# Editing a minibinder against an Amycolatopsis glyoxylase I family protein

The target was a glyoxylase I family protein from Amycolatopsis.

Target sequence: MPRSAPTGVGKKDGHKNMSKLRSVHHLALTVTDVDRSVPWYARVLELEESARRDDPETGLRKVVLRSPGDEFAVMLVQHAEQARRSFDERRTGLDHVAFKVSSHADLAEWERRLTEYGVTYTPASSSRTLPGAAVIVFRDPDGIQLEVWADPEP

Starting binder, the first parent: SEEDDPVVRILAGTPLRDALALVDWDYEERLRRSPGLSAAEARRVAARRRRRVDEAWRRMVRSGADSVTVRLRR

Co-folded model of the target and the binder:
């Protein structure tokens, strides 16, 4: 009894889209002192510490902070030996990180939050790169440039 | 000695993937910075450490503990 071979081993129709990257799973940021930066990120950005690692032999310390709703994570990494330079967005590498909120009204809430925690920031202003978008710019304890970003209103 | 072993602490509510991210660096670091290890050896060390973290995480979840601490042996 012959087994029916599948027909159509021929060419697939059209070029299918490759699998796509969906989102940024996490960021890893080098900081000078996790004892300072962890509470800052947790309090100011409302992130929650989930796990940490300490390596006494090397002095390496890592702390995973997770966003509410489990949408992304920030890992803070402290190396025992670092270049001991302040953050400089002109140096090849990271220029800044932008975190997204749902609306322009949310930006006013974030401004109040930054003020409450004593964080210096530029007031919400129109983005120069995307008309209608608005952004707040501030810095973490090591001078890493951060943004809170709202897309243009519909 | 034991006091030099890396230590991982995992808090209640942490998804397993966050805990495992803390040991994924070991594979990369051992390939780049441990000139005596082959890729196969580095994988075995990393796999062992991932299993220890996985087991500790499961114990925390089963027991309802607020956290678990696991020592990573070389």
């Amino acid at each position: 009894m012959p087994r029916s071979a599948p027909t159509g081993v021929g060419k697939k129709d059209g070029h299918k889209n490759m699998s796509k990257l969906r989102s940024v799973h996490h960021l890893a940021l080098t900081v000078t002192d996790v004892d300072r930066s962890v509470p800052w990120y947790a309090r100011v950005l409302e992130l929650e510490e989930s796990a940490r690692r300490d390596d006494p032999e090397t002095g390496l310390r890592k702390v995973v902070l997770r966003s509410p709703g489990d949408e992304f994570a920030v890992m803070l990494v402290q190396h025992a030996e670092q270049a001991r330079r302040s953050f400089d967005e002109r140096r090849t590498g990271l220029d800044h990180v932008a975190f997204k909120v749902s609306s322009h009204a949310d930006l006013a809430e974030w401004e109040r939050r930054l003020t409450e925690y004593g964080v210096t920031y530029t007031p919400a202003s129109s983005s120069r790169t995307l008309p209608g978008a608005a952004v707040i710019v501030f810095r973490d304890p090591d001078g890493i440039q951060l943004e809170v970003w709202a897309d243009p209103e519909p | 000695s034991e006091e030099d072993d890396p230590v991982v602490r995992i808090l209640a509510g942490t998804p397993l993937r966050d805990a495992l991210a803390l040991v994924d660096w070991d594979y990369e670091e051992r390939l780049r910075r441990s000139p005596g290890l082959s890729a196969a050896e580095a994988r075995r060390v990393a796999a062992r450490r991932r299993r220890r973290v996985d087991e500790a995480w499961r114990r925390m979840v089963r027991s309802g503990a607020d956290s678990v601490t696991v020592r990573l042996r070389r």

All structures were modelled, and all effects on binding were predicted from those models rather than measured.

## Tyrosine in place of Asp5, lysine in place of Pro6

In the binder's opening loop, Asp5 grazed target Asp54 and Pro56, while Pro6 rested against target Arg53 and Asp55. Of the two, parent and mutant, the better predicted binder was the parent, by far. The mutant could not be placed reliably. Losing proline's rigidity may have mattered, but the edits were not separated.

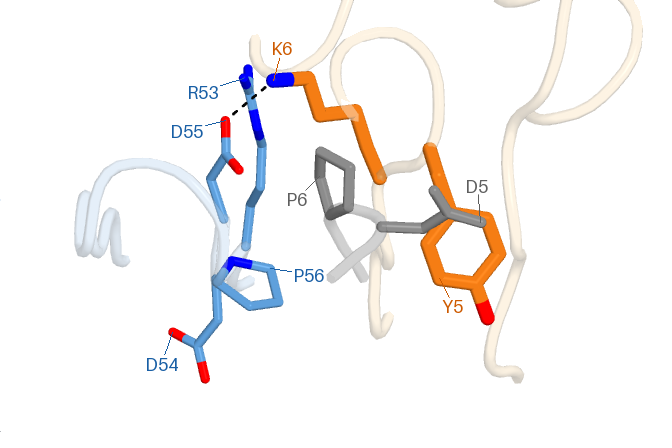
Lysine in place of Pro6 and tyrosine in place of Asp5, with old side chains gray, new ones orange, and target Arg53, Asp54, Asp55 and Pro56 blue. Throughout, dashed lines are the polar contacts of just the one model drawn; only those that persist from model to model count as bonds in the text.

## Alanine in place of Val23, glutamine in place of Leu72

Binder Val23, in the first helix, and Leu72, in the closing loop, both brushed target Arg53. Predicted binding deteriorated sharply versus the parent. No dependable complex emerged. Such faint contacts hardly explained the loss, so these hydrophobic residues may have supported the binder's own fold.

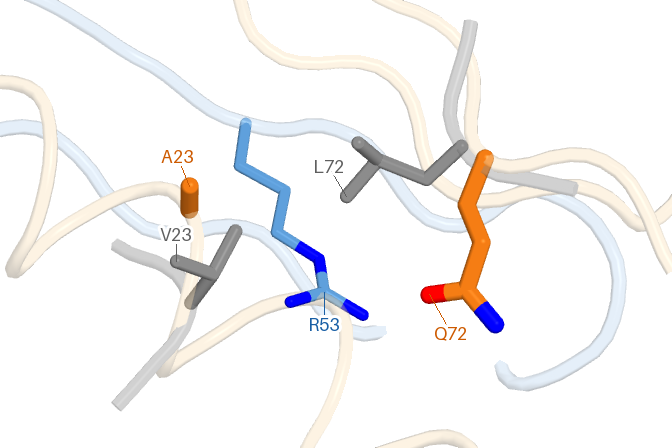
Glutamine in place of Leu72 and alanine in place of Val23, laid onto the parent's pose beside target Arg53.

## Tryptophan in place of Val8, leucine in place of Ala21

Val8, on the binder's first strand, lay against target Arg53, and Ala21, in its first helix, just reached target Met75. The binder bearing both edits fell far short of the parent in the prediction. Its position on the target was uncertain. Both edits added bulk, which suggested crowding at either site.

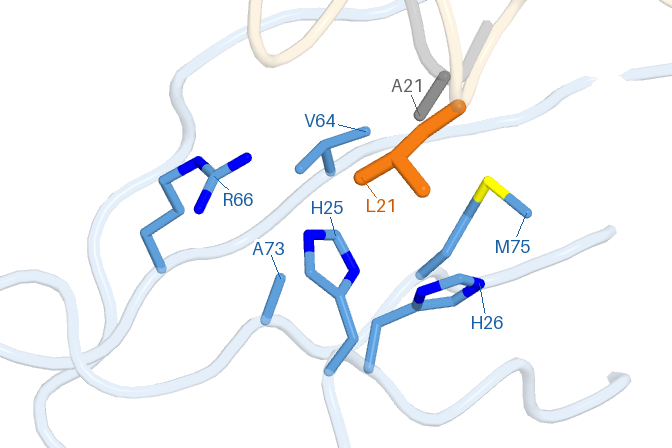
Leucine in place of Ala21, among target residues including Val64, Arg66 and Met75.

## Threonine in place of Glu3, tyrosine in place of Pro6

Binder Glu3 skimmed target Pro56, and Pro6, in the same loop, sat against target Arg53 and Asp55. Carrying these edits, the modelled complex appeared less stable than the parent's. Tyr6 kept proline's partners, and Thr3 grazed target Glu57 and Thr58. Elsewhere, binder Gly13 lost its backbone hydrogen bond to target Arg66, and binder Asp26 its salt bridge to target Arg53, which may have contributed.

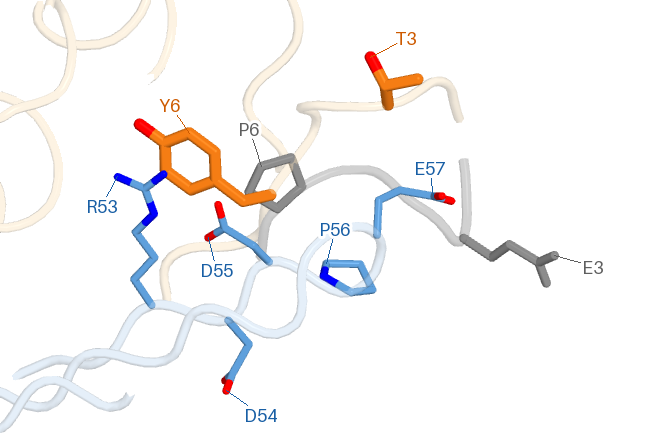
Tyrosine in place of Pro6 and threonine in place of Glu3, beside target Arg53 through Glu57.

## Arginine in place of Pro6, phenylalanine in place of Leu11

Binder Pro6 met target Arg53 and Asp55. Leu11, on the binder's first strand, nestled against target Glu49 and Ser50 and paired with the latter's backbone. Introducing these edits gave looser predicted binding than the parent's. The binder took a different pose, with Arg6 grazing target Thr122 and Ser125. Phe11 lay against target Thr115, Gly118 and Val119, with a backbone hydrogen bond to Thr120. The original strand pairing had presumably become less favorable.

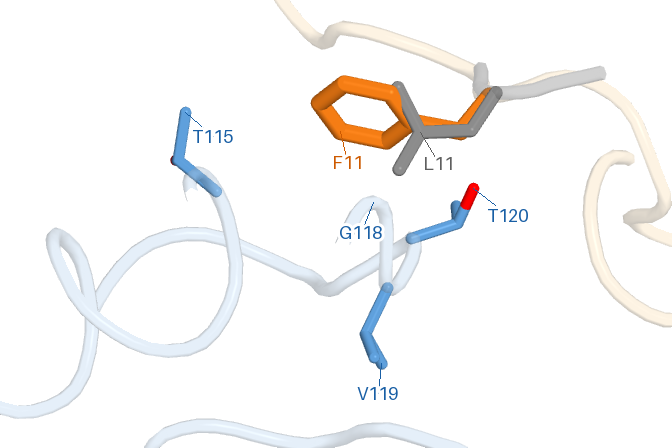
Phenylalanine in place of Leu11, with the parent laid onto the new pose near target Thr115, Gly118, Val119 and Thr120.

## Tyrosine in place of Pro6, histidine in place of Ile10

Binder Pro6 leaned on target Arg53 and Asp55, while strand residue Ile10 lightly touched target Ser50 and Ala51. The predicted call was greatly reduced binding relative to the parent. No trustworthy pose was found. Isoleucine favors strands and proline restrains loops, so the pair of edits may have loosened this segment.

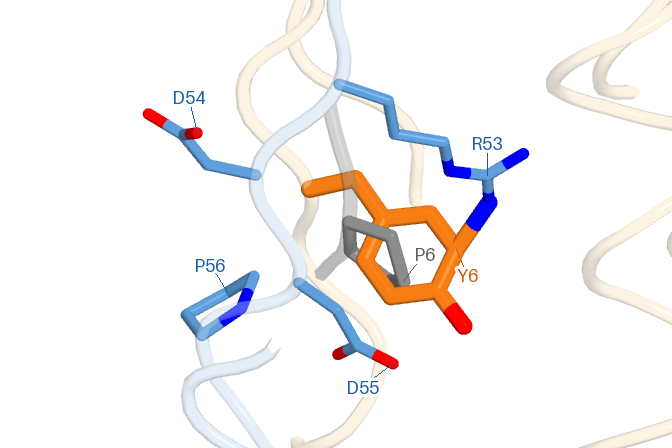
Tyrosine in place of Pro6, beside target Arg53 through Pro56.

## Glutamine in place of Arg9, threonine in place of Ile10

On the binder's first strand, Arg9 was hydrogen-bonded backbone to backbone with target Arg52, and Ile10 grazed target Ser50 and Ala51. Between parent and mutant, the prediction strongly favored the parent. The mutant had no convincing placement. Glutamine offers the same backbone groups as arginine, so the cause probably lay in the side chains, perhaps their support of the strand.

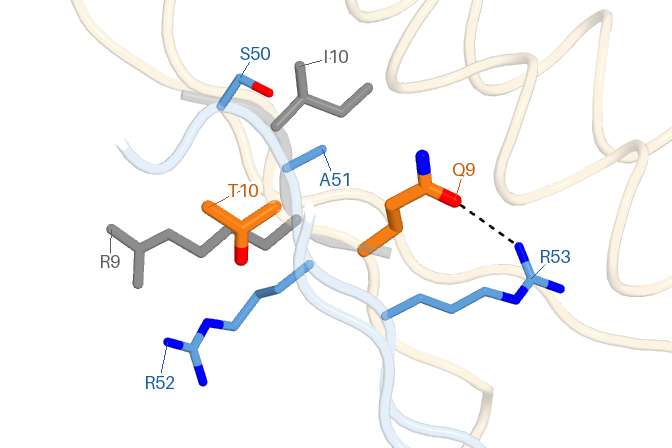
Glutamine in place of Arg9 and threonine in place of Ile10, alongside target Ser50 through Arg53.

## Glutamine in place of Arg52

The binder's own Arg52, in its second helix, had no consistent contact with the target. Predicted binding held steady versus the parent, which was kept. Gln52 also had no lasting target partner. The salt bridge from binder Arg74 to target Glu57 disappeared, suggesting that it had contributed little.

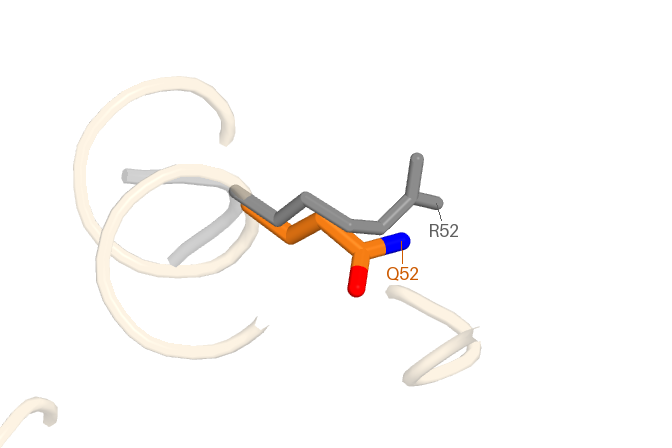
Glutamine in place of binder Arg52, with no target residue near enough to draw.

## Alanine in place of Asp5, arginine in place of Pro6

Binder Asp5 brushed target Asp54 and Pro56, next to Pro6's contact with target Arg53 and Asp55. The mutant was predicted to underperform the parent by a wide margin. It could not be positioned with confidence. A more flexible loop, or repulsion from target Arg53, could have been responsible.

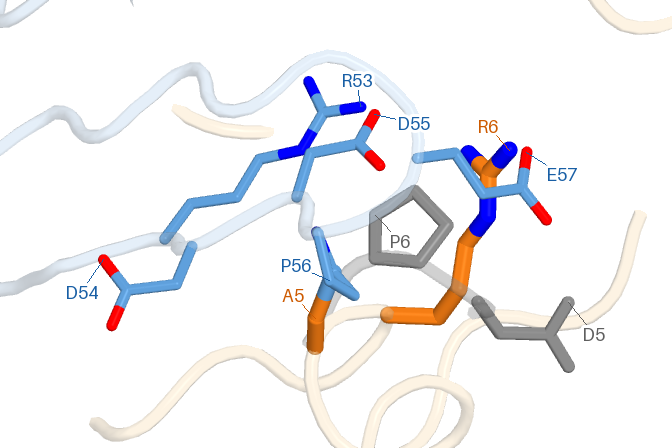
Arginine in place of Pro6 and alanine in place of Asp5, near target Arg53 through Glu57.

## Phenylalanine in place of Leu72

Binder Leu72 made only glancing contact with target Arg53. With phenylalanine there, the computed complex looked less stable than the parent's. Phe72 made no persistent target contact. Binder Asp26 switched its salt bridge from target Arg53 to Lys62, while binder Tyr27 and Arg30 settled against target Arg53 and Leu60, respectively. The ring may have shifted the first helix, and the added contacts evidently did not compensate.

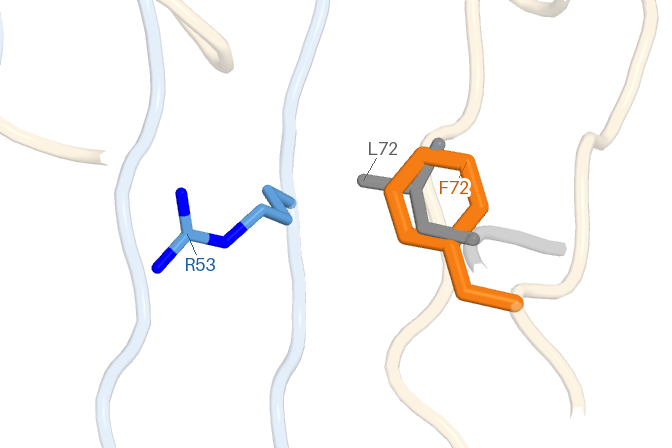
Phenylalanine in place of Leu72, with target Arg53.

## Arginine in place of Asp4, alanine in place of Thr14

Binder Asp4 skimmed target Asp55, Pro56 and Glu57. Thr14, in the loop after the binder's first strand, rested on target Ser50 and hydrogen-bonded to its backbone. Introducing both edits gave tighter predicted binding, and this mutant became the parent. Arg4 lay against target Glu57, while Ala14 stayed on Ser50 without the hydrogen bond. Positive charge may have suited the acidic target loop, or alanine may have fitted more easily.

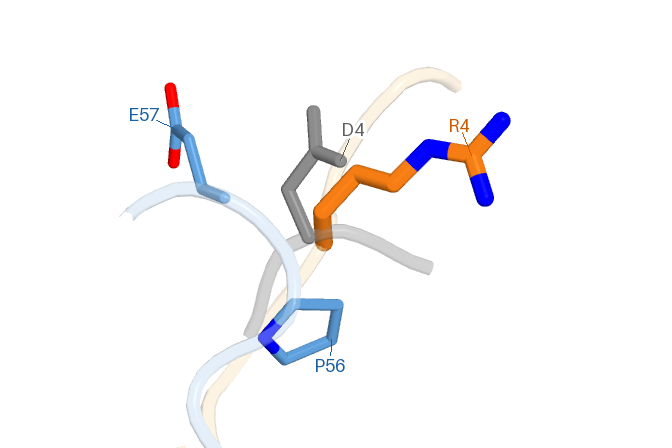
Arginine in place of Asp4, beside target Pro56 and Glu57.

## Asparagine in place of Trp25

Trp25, in the binder's first helix, had no regular partner on the target. The predicted call was enhanced binding over the parent, and the edit was carried forward. Asn25 had no regular partner either, and binder Arg32 came near the like-charged target Lys62. These contacts did not explain the gain, though removing a bulky ring might have let the helix settle differently.

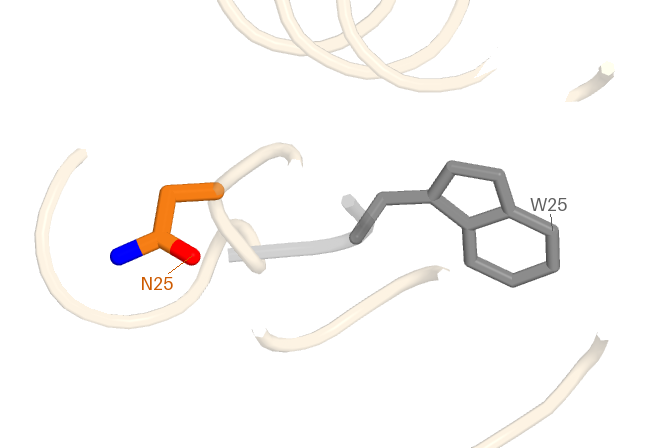
Asparagine in place of Trp25, with the parent laid onto the new pose and no target residue close enough to show.

## Lysine in place of Arg33

In this parent, Arg33 of the first helix formed salt bridges with target Asp55 and Glu57, close to the positive target Arg53. Of parent and mutant, neither was the clearly better predicted binder, so the parent stayed. Lys33 kept the Asp55 bridge and remained near Arg53, but lost Glu57. Once again, a bridge to Glu57 seemed dispensable.

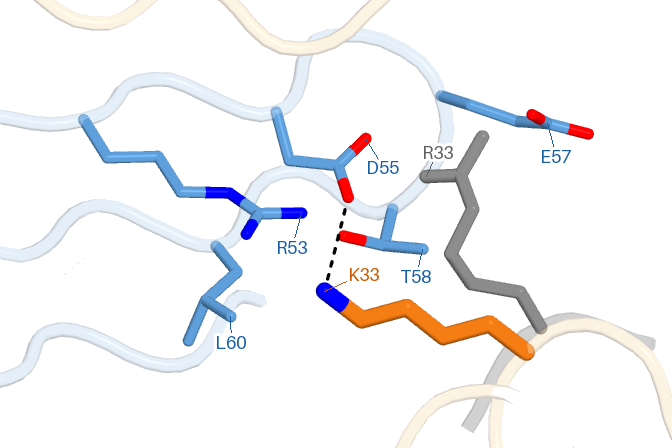
Lysine in place of Arg33, with target Arg53, Asp55, Glu57, Thr58 and Leu60.

## Arginine in place of Val7, glycine in place of Val23

Binder Val7 paired its strand backbone with target Asp54, and binder Val23 grazed target Arg53. Predicted binding deteriorated greatly versus the parent. Both contacts survived, and binder Leu72 now pressed against target Arg53, so the contacts left the loss unexplained. Glycine may have destabilized the helix, or either valine may have helped hold the fold together.

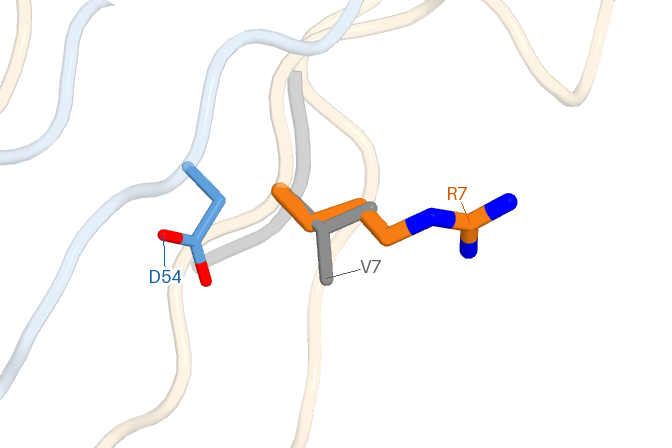
Arginine in place of Val7, next to target Asp54.

## Leucine in place of Pro6

Binder Pro6 still rested against target Arg53 and Asp55. The binder bearing leucine underperformed the parent in the prediction. Leu6 kept both partners, binder Ile10 closed onto target Ala51, and binder Asp26 and Glu29 replaced Asp24 in bridging to target Arg53. This lone edit suggested that proline's shape or backbone restraint mattered beyond simply touching those residues, in keeping with the earlier mutants at this position.

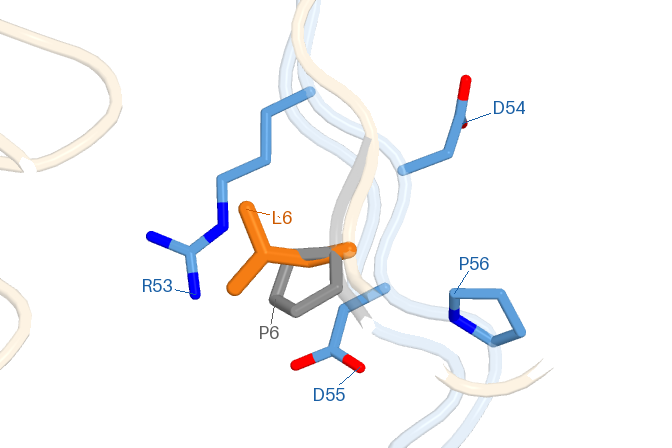
Leucine in place of Pro6, near target Arg53 through Pro56.

## Aspartate in place of Arg4, leucine in place of Arg30

Binder Arg4 lay against target Glu57, while Arg30, in the binder's first helix, had no sustained target contact. Carrying both edits, the modelled complex appeared more stable than the parent's, and the mutant was kept. The restored Asp4 only brushed target Pro56 and Glu57, and Leu30 found no lasting partner. Binder Ile10 settled on target Ala51, binder Asp26 took over from Asp24 in bridging to target Arg53, and binder Arg32 left the like-charged target Lys62. Leucine may have helped seat the helix, though it was not tested alone. Arg4 was evidently not essential.

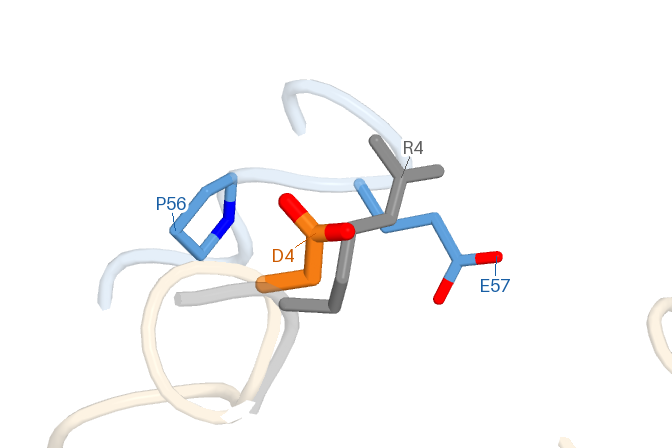
Aspartate in place of Arg4, beside target Pro56 and Glu57.

## The resulting design and what the target favors

The last mutant was the best overall, with far better predicted binding than the start and a confidently modelled interface. It carried alanine in place of Thr14, asparagine in place of Trp25 and leucine in place of Arg30.

Final binder: SEEDDPVVRILAGAPLRDALALVDNDYEELLRRSPGLSAAEARRVAARRRRRVDEAWRRMVRSGADSVTVRLRR

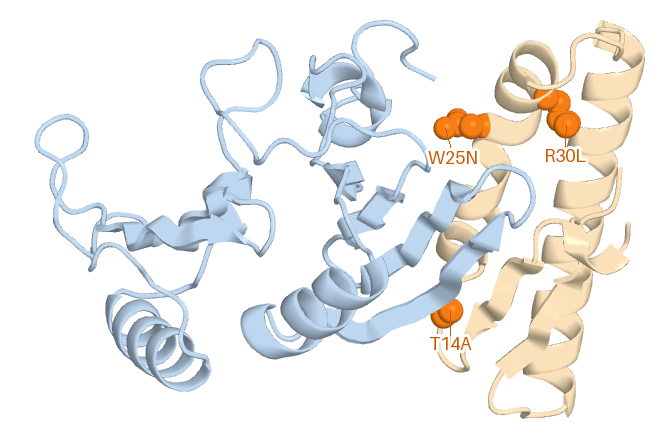
The whole final complex, with the target pale blue, the binder pale orange and side chains that differ from the start as orange spheres.

The predictions favored a binder strand paired with a target strand, with the backbones of binder Val7, Arg9 and Leu11 bonded to target Asp54, Arg52 and Ser50. Proline was preferred just before it, at position 6. Aliphatic side chains at binder Val8, Ile10 and Leu11 covered target Arg53, Ala51 and Glu49, respectively. The compact Ala14 and Pro15 followed, against target Ser50 and Arg66.

In the favored first helix, hydrophobic Leu22 lay among target Ala51, Arg52, Arg53, Lys62 and Val64. Complementary charges surrounded it: binder Asp18 with target Arg66, binder Asp26 with target Arg53, and binder Arg17 with target Asp70. These binder positions were never edited, so their importance was inferred from contacts alone.

The predictions disfavored replacing binder Pro6 or Leu72, as well as paired edits that altered the first strand or shrank Val23. They favored keeping that framework and making changes around it, most clearly a smaller, polar side chain at binder position 25.